Q: What chemical problem does this site on the Spore coat protein U/FanG domain-containing protein from Alphaproteobacteria pose? My binder is a nanobody, numbered sequentially along its chain.

Target: MAAAALTACSQAAYAATANGTLDVQATVVNTCVVQTTPVVFASVGLDEATANGSITVNCTNSSAFTVALDGGEAGDISARTLSHASLPASFTYQLYTNPGLTTVWGNGVTGSVANGAGPSQTLTVYGRTTSTPDTAGAYSDEVQVTVTY

Starting nanobody: EVQLVESGGGLVQPGGSLRLSCAASRFTFSKYQMYWVRQAPGKGLEWVSEITPARGKTKYPDSVKGRFTISRDNAKNTLYLQMNSLRPEDTAVYYCAAHDHIEPHSFLNSYFDYRGQGTLVTVSS

In silico complex, binder last:
Amino acid sequence: MAAAALTACSQAAYAATANGTLDVQATVVNTCVVQTTPVVFASVGLDEATANGSITVNCTNSSAFTVALDGGEAGDISARTLSHASLPASFTYQLYTNPGLTTVWGNGVTGSVANGAGPSQTLTVYGRTTSTPDTAGAYSDEVQVTVTY
Amino acid sequence: EVQLVESGGGLVQPGGSLRLSCAASRFTFSKYQMYWVRQAPGKGLEWVSEITPARGKTKYPDSVKGRFTISRDNAKNTLYLQMNSLRPEDTAVYYCAAHDHIEPHSFLNSYFDYRGQGTLVTVSS
Repeated sequence: MAAAALTACSQAAYAATANGTLDVQATVVNTCVVQTTPVVFASVGLDEATANGSITVNCTNSSAFTVALDGGEAGDISARTLSHASLPASFTYQLYTNPGLTTVWGNGVTGSVANGAGPSQTLTVYGRTTSTPDTAGAYSDEVQVTVTY
Repeated sequence: EVQLVESGGGLVQPGGSLRLSCAASRFTFSKYQMYWVRQAPGKGLEWVSEITPARGKTKYPDSVKGRFTISRDNAKNTLYLQMNSLRPEDTAVYYCAAHDHIEPHSFLNSYFDYRGQGTLVTVSS
């Protein structure tokens, strides 16, 4: 006596899936950018004035960099000059790497460069007037900042 | 000794143009602040332009701004003044002058380290 039980195998409908990989790549270039705040001698009288500015360097890596300053409009790191806005008058000032005002910030040939490292660093620019103006008014100079990384 | 020799002056009608030259010798021209100054008949010395030694930044009084252009050629040790739209009040002897920037330049003292003999510009209407 053989009772063949036909067991209907219910086959569940299966969702088919296909899988793959997407390769995503990027190349980060080594780059730095610089931002500054001005050195502003707010009131210059008969005595020397001091003032600070800043240089902020942001890089894509942690590598070392140097920061050089040029000699401004006069082109002389040893004797930087502030010029009157409208009159032919001028007086001298200097920029330093240190709060003691002893290390002239220059290009490494005249004066020192400042050292730093990424990814972000803010360096203080220490300023001092080195002669006395005799003509009232607004004075300015522009100093070029060069970051080498 | 330092020499500054101006040239290019002459008689010109109002609205005309002249180019002055100043040949410099016997100093390091490229390190000096350079000027053009003028003296009109019966008047004192008047500054008309300056140019910085390194970047060549220029400055002018309102009386000539937009009409005069100072320039320098450090390779030729030569200073220039291009004068356009000339007016009768521009009539003067024009001098080139030099000042070492390491000494404060005082407007009140109006001195220069060196000055040439001048060239006459006459604007006749």

A: The site is largely loops, mixing acidic side chains and exposed backbone with small nonpolar patches, so a binder must replace the hydrogen bonds of the water it displaces. The nanobody's CDR2 meets the target around Asp70, Glu73 and Ala74, while CDR3 reaches Asp76, Pro88, Ser90 and Asp134. All structures and binding effects here are computed, not measured. Each variant is compared with the template, the best design so far.

Q: How would you characterise the outcome of P53W?

A: Predicted binding is greatly impaired. The binder's Pro53, in CDR2, rests against target Ala74, and with tryptophan no reliable pose emerges. The large ring may not fit, or the loop may need proline's rigidity.

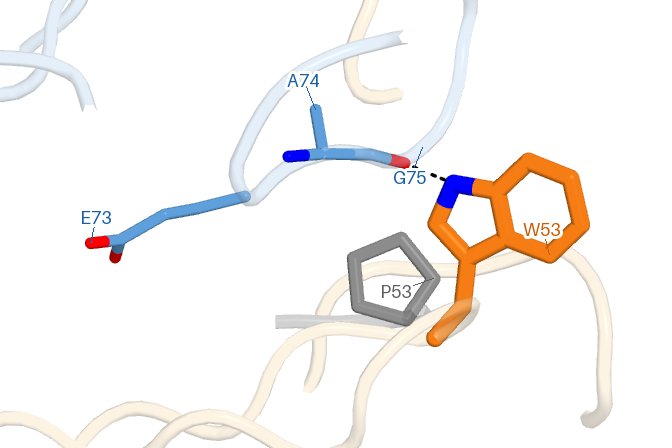
P53W beside target Glu73, Ala74 and Gly75, with the old side chain gray, the new one orange and target residues blue. Here and below, any dashes link polar atoms that lie close in one sampled model; the text counts only contacts that most of the models share.

Q: Does A54D+S106A make the binder stickier?

A: No, it is predicted to be far less sticky, with no dependable pose. In the template, CDR2's Ala54 grazes the target's Glu73 loop, and CDR3's Ser106 hydrogen bonds to target Asp134. Aspartate could repel Glu73, and alanine lacks the bonding hydroxyl; either might be responsible.

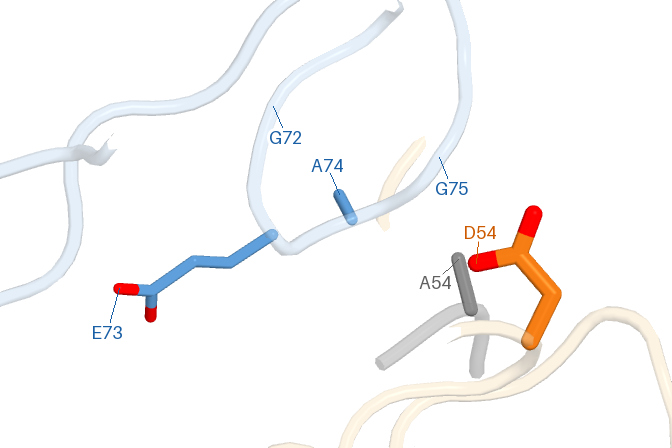
A54D beside the target stretch from Gly72 to Gly75.

Q: How does T52N compare with the template?

A: It probably matches the template in predicted binding. CDR2's Thr52 lies against target Glu73 and hydrogen bonds to its backbone. Asparagine keeps only the packing, while binder Ala54 settles against target Ala74, perhaps compensating.

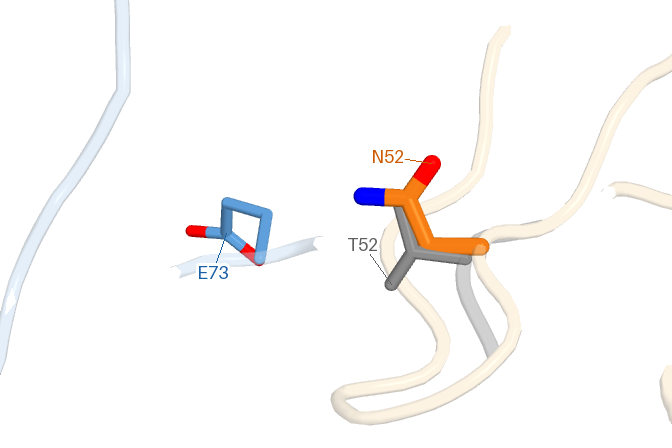
T52N beside target Glu73.

Q: How would I102K+L108G change engagement with the target?

A: Modelled engagement is about unchanged. In CDR3, lysine touches target Ala79 as isoleucine does, plausibly through its hydrocarbon stem. Leu108 only brushes target Asp134 and Thr135, so glycine gives up little contact.

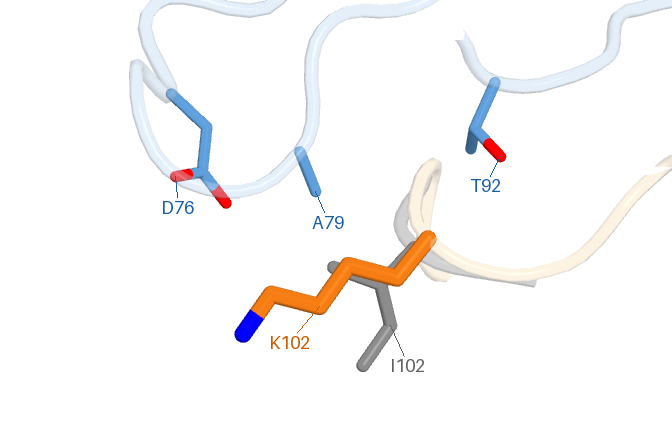
I102K with target Asp76, Ala79 and Thr92.

Q: Weaker or stronger with T52S+K57H?

A: Weaker, by prediction, and the pose is uncertain. Both original CDR2 residues lean on target Glu73. Serine drops a methyl group, and histidine is shorter than lysine and mostly neutral, so either could loosen that contact.

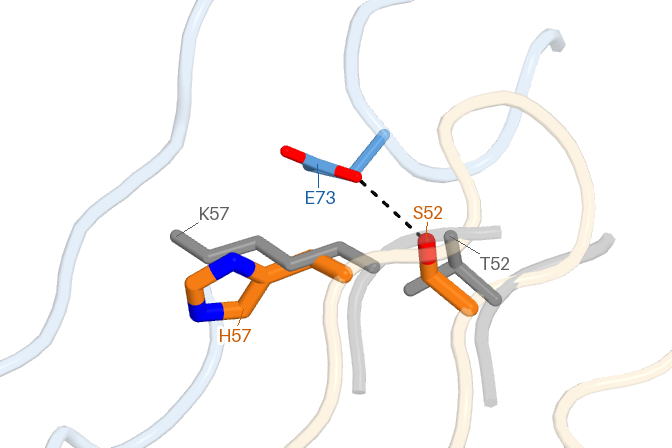
T52S+K57H around target Glu73.

Q: Can you tell me whether H99F+H105P improves or worsens binding?

A: It is expected to worsen it greatly, leaving no trustworthy pose. In CDR3, His99 has no lasting target contact, but His105 engages target Pro88 and pairs backbone to backbone with Ser90. Proline lacks an amide hydrogen and could disrupt that pairing, though H99F may contribute.

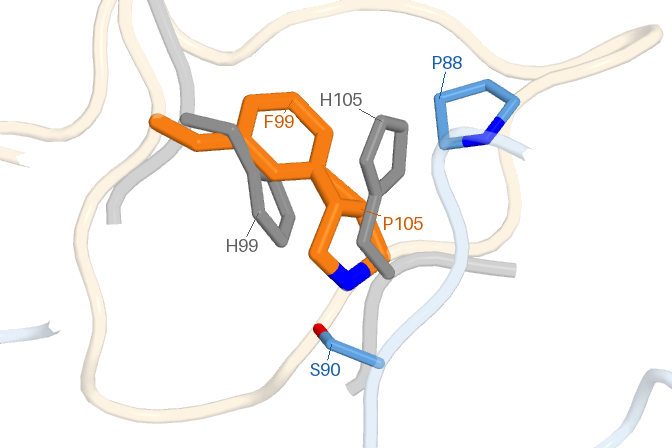
H99F+H105P with target Pro88 and Ser90.

Q: What is the binding outcome of L108P?

A: Predicted binding improves, and this becomes the template. Leucine skims target Asp134 and Thr135, whereas proline makes no persistent contact. Nearby, binder Ser106 gains packing against target Ala89. Since glycine here, alongside I102K, brings no gain, proline may help by stiffening CDR3.

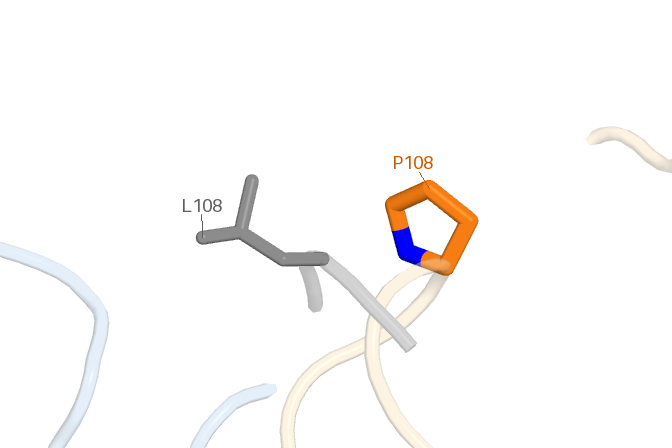
L108P, with the old binder laid onto the new pose and no target residue near enough to draw.

Q: Is the binder stickier with R55Y+S106R?

A: No, much less sticky in the model. CDR2's Arg55 forms salt bridges with target Asp70, Glu73 and Glu142; tyrosine offers hydrogen bonds and packing there, but no charge. Binder Arg106 gains a salt bridge to target Asp134, while Ile102 and Pro104 lose their target packing. The missing charge at 55 is a plausible cause, though not isolated.

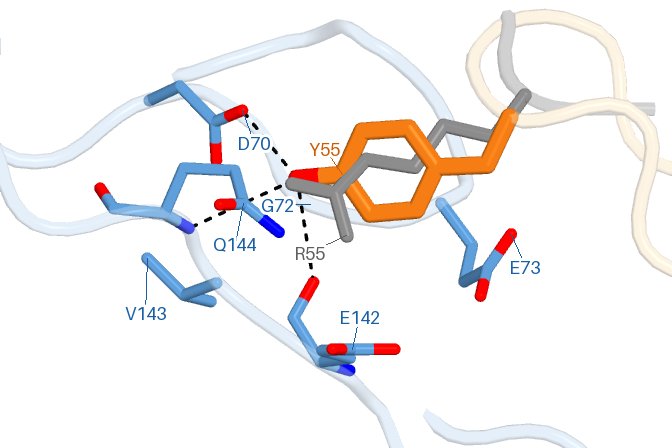
R55Y among target Asp70, Glu73, Glu142 and Gln144.

Q: How do you evaluate P53L+H101L against the template?

A: It probably underperforms by a wide margin, with no convincing pose predicted. CDR3's His101 nestles against target Ala74, Asp76 and Ala79, hydrogen bonding to Asp76 and the Ala79 backbone. A leucine side chain cannot make such bonds, and replacing the binder's Pro53 beside Ala74 may add to the cost.

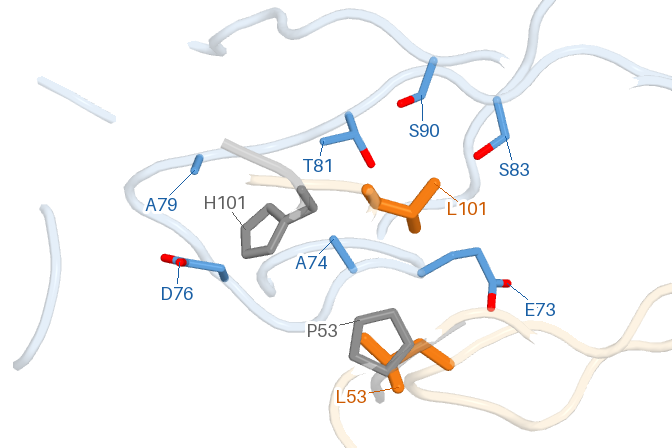
P53L+H101L with target residues including Ala74, Asp76 and Ala79.

Q: What does S106T do to engagement?

A: It weakens predicted engagement. Threonine keeps serine's contacts with target Ala89 and Asp134, adding packing on Asp134 and a hydrogen bond to Thr135. The contacts do not explain the decline.

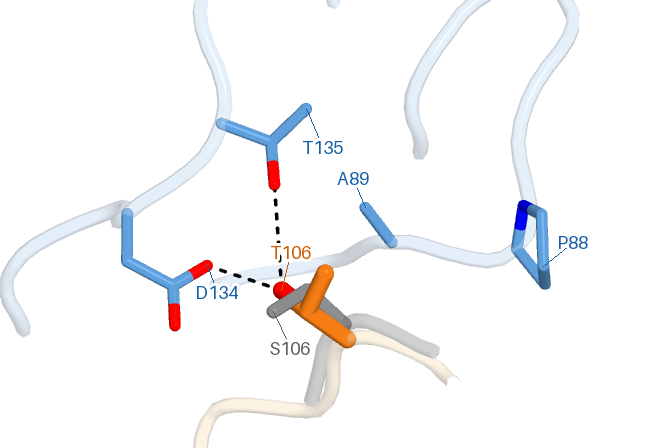
S106T with target Pro88, Ala89, Asp134 and Thr135.

Q: Is the binder weaker or stronger with R55P?

A: Far weaker, as computed, and without a settled pose. Proline cannot reproduce arginine's salt bridges to target Asp70, Glu73 and Glu142. That suggests the charge matters, although proline could also distort CDR2.

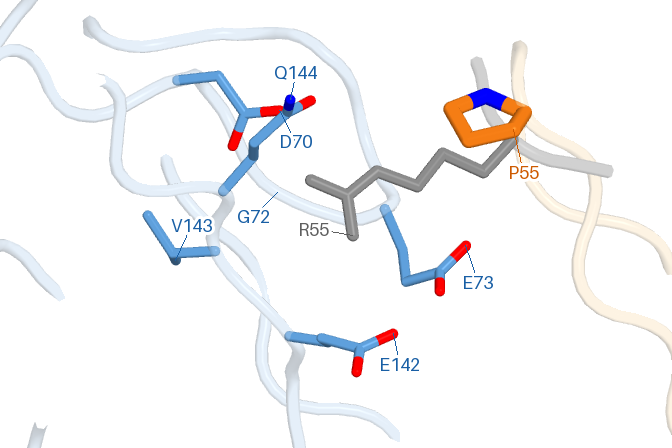
R55P laid onto the earlier design's pose, near target Asp70, Glu73 and Glu142.

Q: Does Q33F+S106Y improve or worsen binding?

A: It improves predicted binding, and both mutations join L108P in the template. CDR1's Gln33 has no stable target contact, whereas phenylalanine reaches target Ala74 and Thr81, whose methyl groups suit a nonpolar ring. Tyr106 trades serine's Asp134 hydrogen bond and Ala89 contact for packing on Asp134 and a bond to the target's Thr132 backbone. Either mutation could supply the gain.

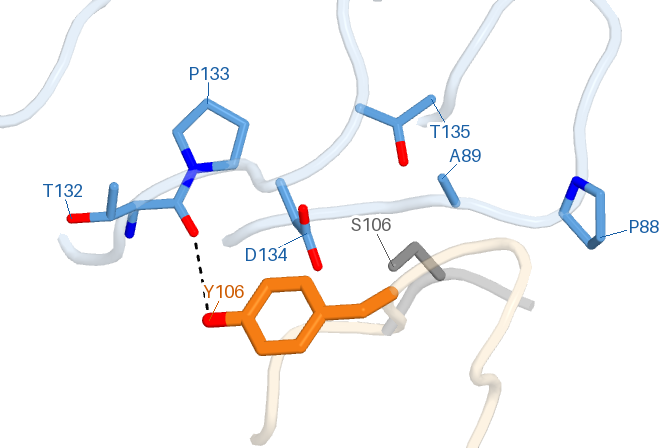
S106Y with target residues including Ala89, Thr132 and Asp134.

Q: How would you describe the effect of F33L+P104G?

A: Binding is predicted to be severely impaired. Leucine loses the ring's contacts with target Ala74 and Thr81. CDR3's Pro104 sits against target Phe91 and Ser131, while glycine merely grazes Ser90, and binder Arg55 also loses its salt bridge to Glu73. Shorter reach and a floppier loop may both matter.

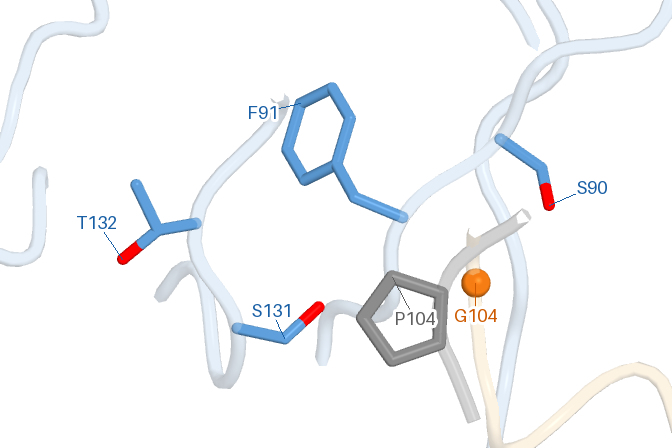
P104G with target Ser90, Phe91, Ser131 and Thr132.

Q: Would P53L+R55N make it stickier?

A: No, it is expected to be far less sticky. Leu53 still touches target Ala74, but Asn55 retains none of arginine's contacts, including the salt bridges to target Asp70 and Glu73. Binder Ala54 also lets go of Glu73. This points toward the short, neutral asparagine without clearing the leucine.

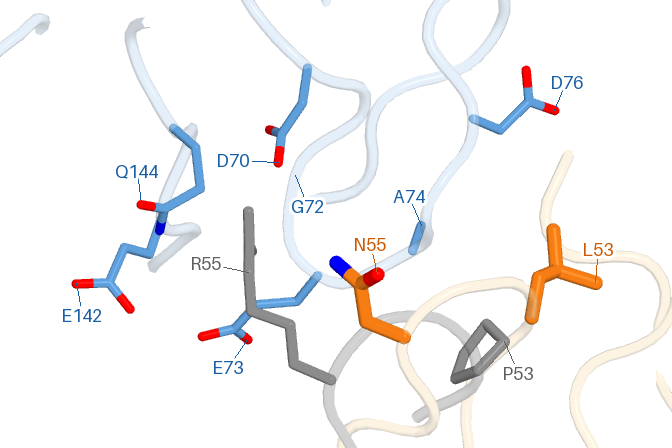
P53L+R55N near target Asp70, Glu73, Ala74 and Glu142.

Q: How does Y35A+F107L fare against the template?

A: It probably falls far short in predicted binding. CDR3's Leu107 preserves phenylalanine's packing on target Leu87 and Pro88, but the backbone hydrogen bond to Thr135 disappears. In CDR1, alanine removes Tyr35's glancing contact with Pro88. These small changes hardly explain the drop; perhaps the rings also support the binder's loops.

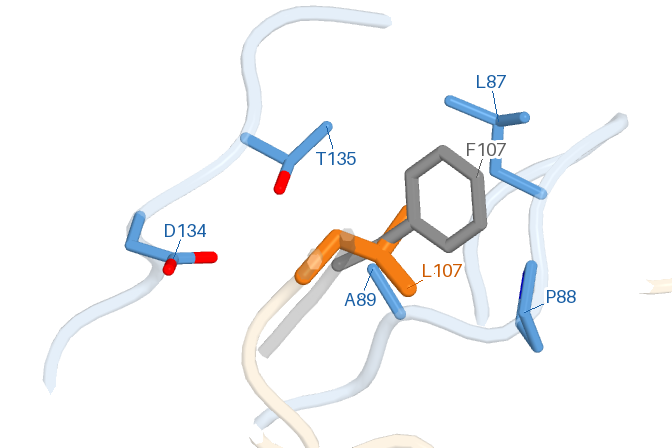
F107L near target Leu87, Pro88 and Thr135.

Q: How would E103R+H105F alter engagement?

A: It strengthens modelled engagement, so both CDR3 mutations enter the template. Phe105 keeps the backbone pairing with target Ser90 and packs against Pro88 in place of histidine's hydrogen bond. Binder Tyr106 gains packing on Ala89 and Thr135 but loses its Thr132 bond, while Phe107 shifts its backbone bond to target Pro88 and leaves Leu87. Neither residue at 103 holds a target contact, yet arginine might suit the acidic surface from a distance, so the credit stays unresolved.

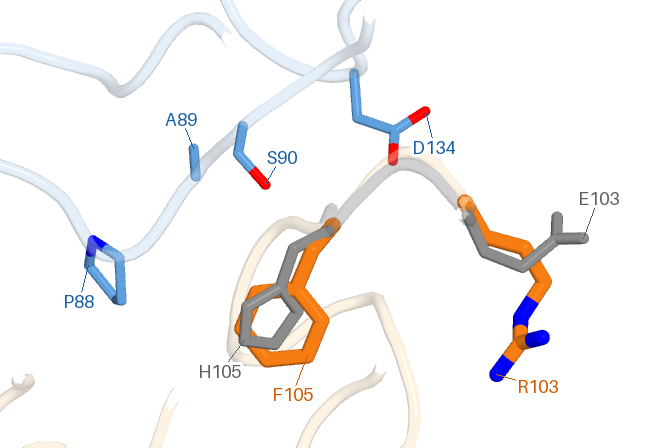
E103R+H105F with target Pro88, Ala89, Ser90 and Asp134.

Q: Weaker or stronger: the binder with T52I+R55H?

A: Weaker, according to the prediction. Isoleucine still touches target Glu73 but lacks threonine's hydrogen bond. Histidine bonds to the target backbone at Gly72 and Glu73, giving up arginine's salt bridges to Asp70 and Glu73. Binder Lys57 picks up a salt bridge to Glu73, which may cushion the loss.

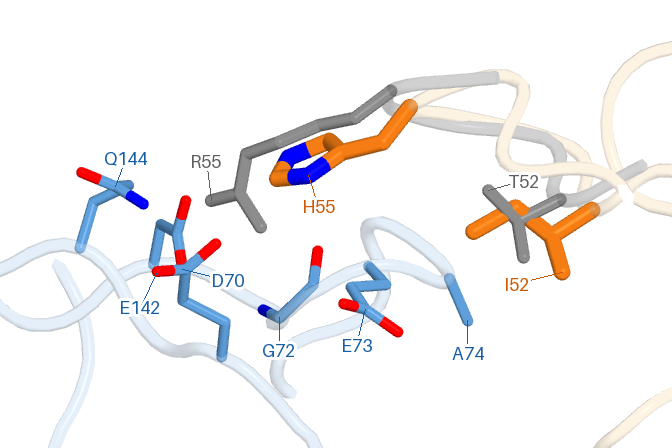
T52I+R55H near target Asp70, Gly72 and Glu73.

Q: Can you say whether S110G+Y111G improves or worsens binding?

A: Neither; the predicted effect looks neutral, and the template stays. In CDR3, Ser110 only skims target Asp134, and neither Tyr111 nor the glycines make sustained contact, so there seems little to lose.

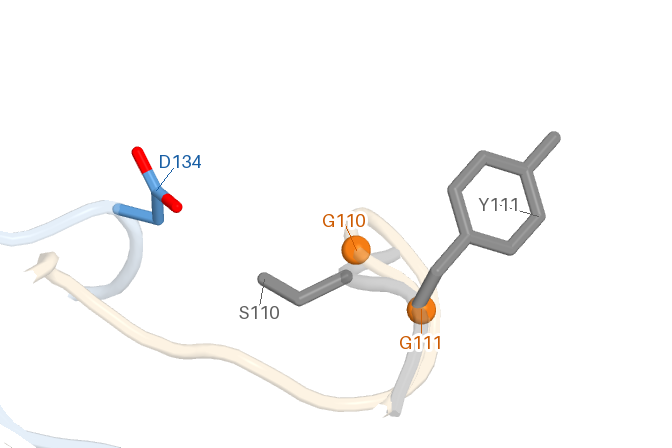
S110G+Y111G with target Asp134.

Q: Which design ranks highest overall?

A: The one carrying Q33F+E103R+H105F+S106Y+L108P. It is predicted to bind far better than the start, and its interface is modelled with confidence.

Its sequence: EVQLVESGGGLVQPGGSLRLSCAASRFTFSKYFMYWVRQAPGKGLEWVSEITPARGKTKYPDSVKGRFTISRDNAKNTLYLQMNSLRPEDTAVYYCAAHDHIRPFYFPNSYFDYRGQGTLVTVSS

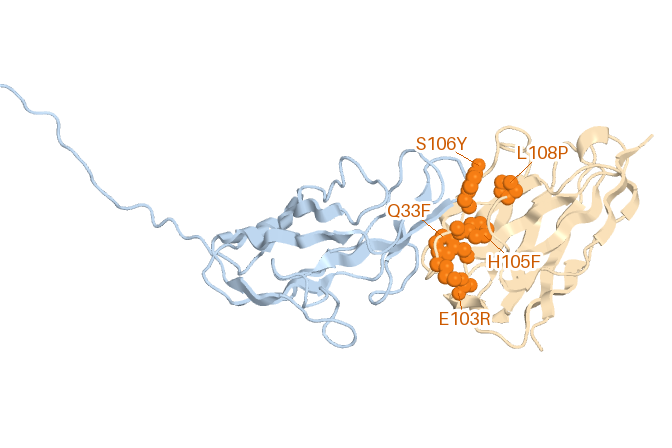
The whole final complex, with the target pale blue, the binder pale orange and side chains that differ from the start as orange spheres.

Q: What does this target want from a binder?

A: The predictions favor a long, positive side chain at binder position 55, where arginine meets target Asp70 and Glu73, supported by compact Pro53 and a polar residue at 52. Binder His101 supplies hydrogen bonds to Asp76 and Ala79, and Lys59 to the backbone of His84 and Leu87.

They also favor aromatic rings over the target's small side chains, though that evidence comes from paired mutations: Phe33 on Ala74 and Thr81, Tyr106 across Ala89, Asp134 and Thr135, and Phe105 and Phe107 joining framework Trp47 around Pro88. Proline suits binder position 108, probably by shaping CDR3, while 102, 110 and 111 tolerate the substitutions tried.

They disfavor replacing the binder's Arg55, adding bulk at 53, or putting threonine at 106. Less certainly, they argue against an acid at 54, smaller residues at 33, 35, 104 or 107, and a proline at 105, where the binder's backbone pairs with target Ser90.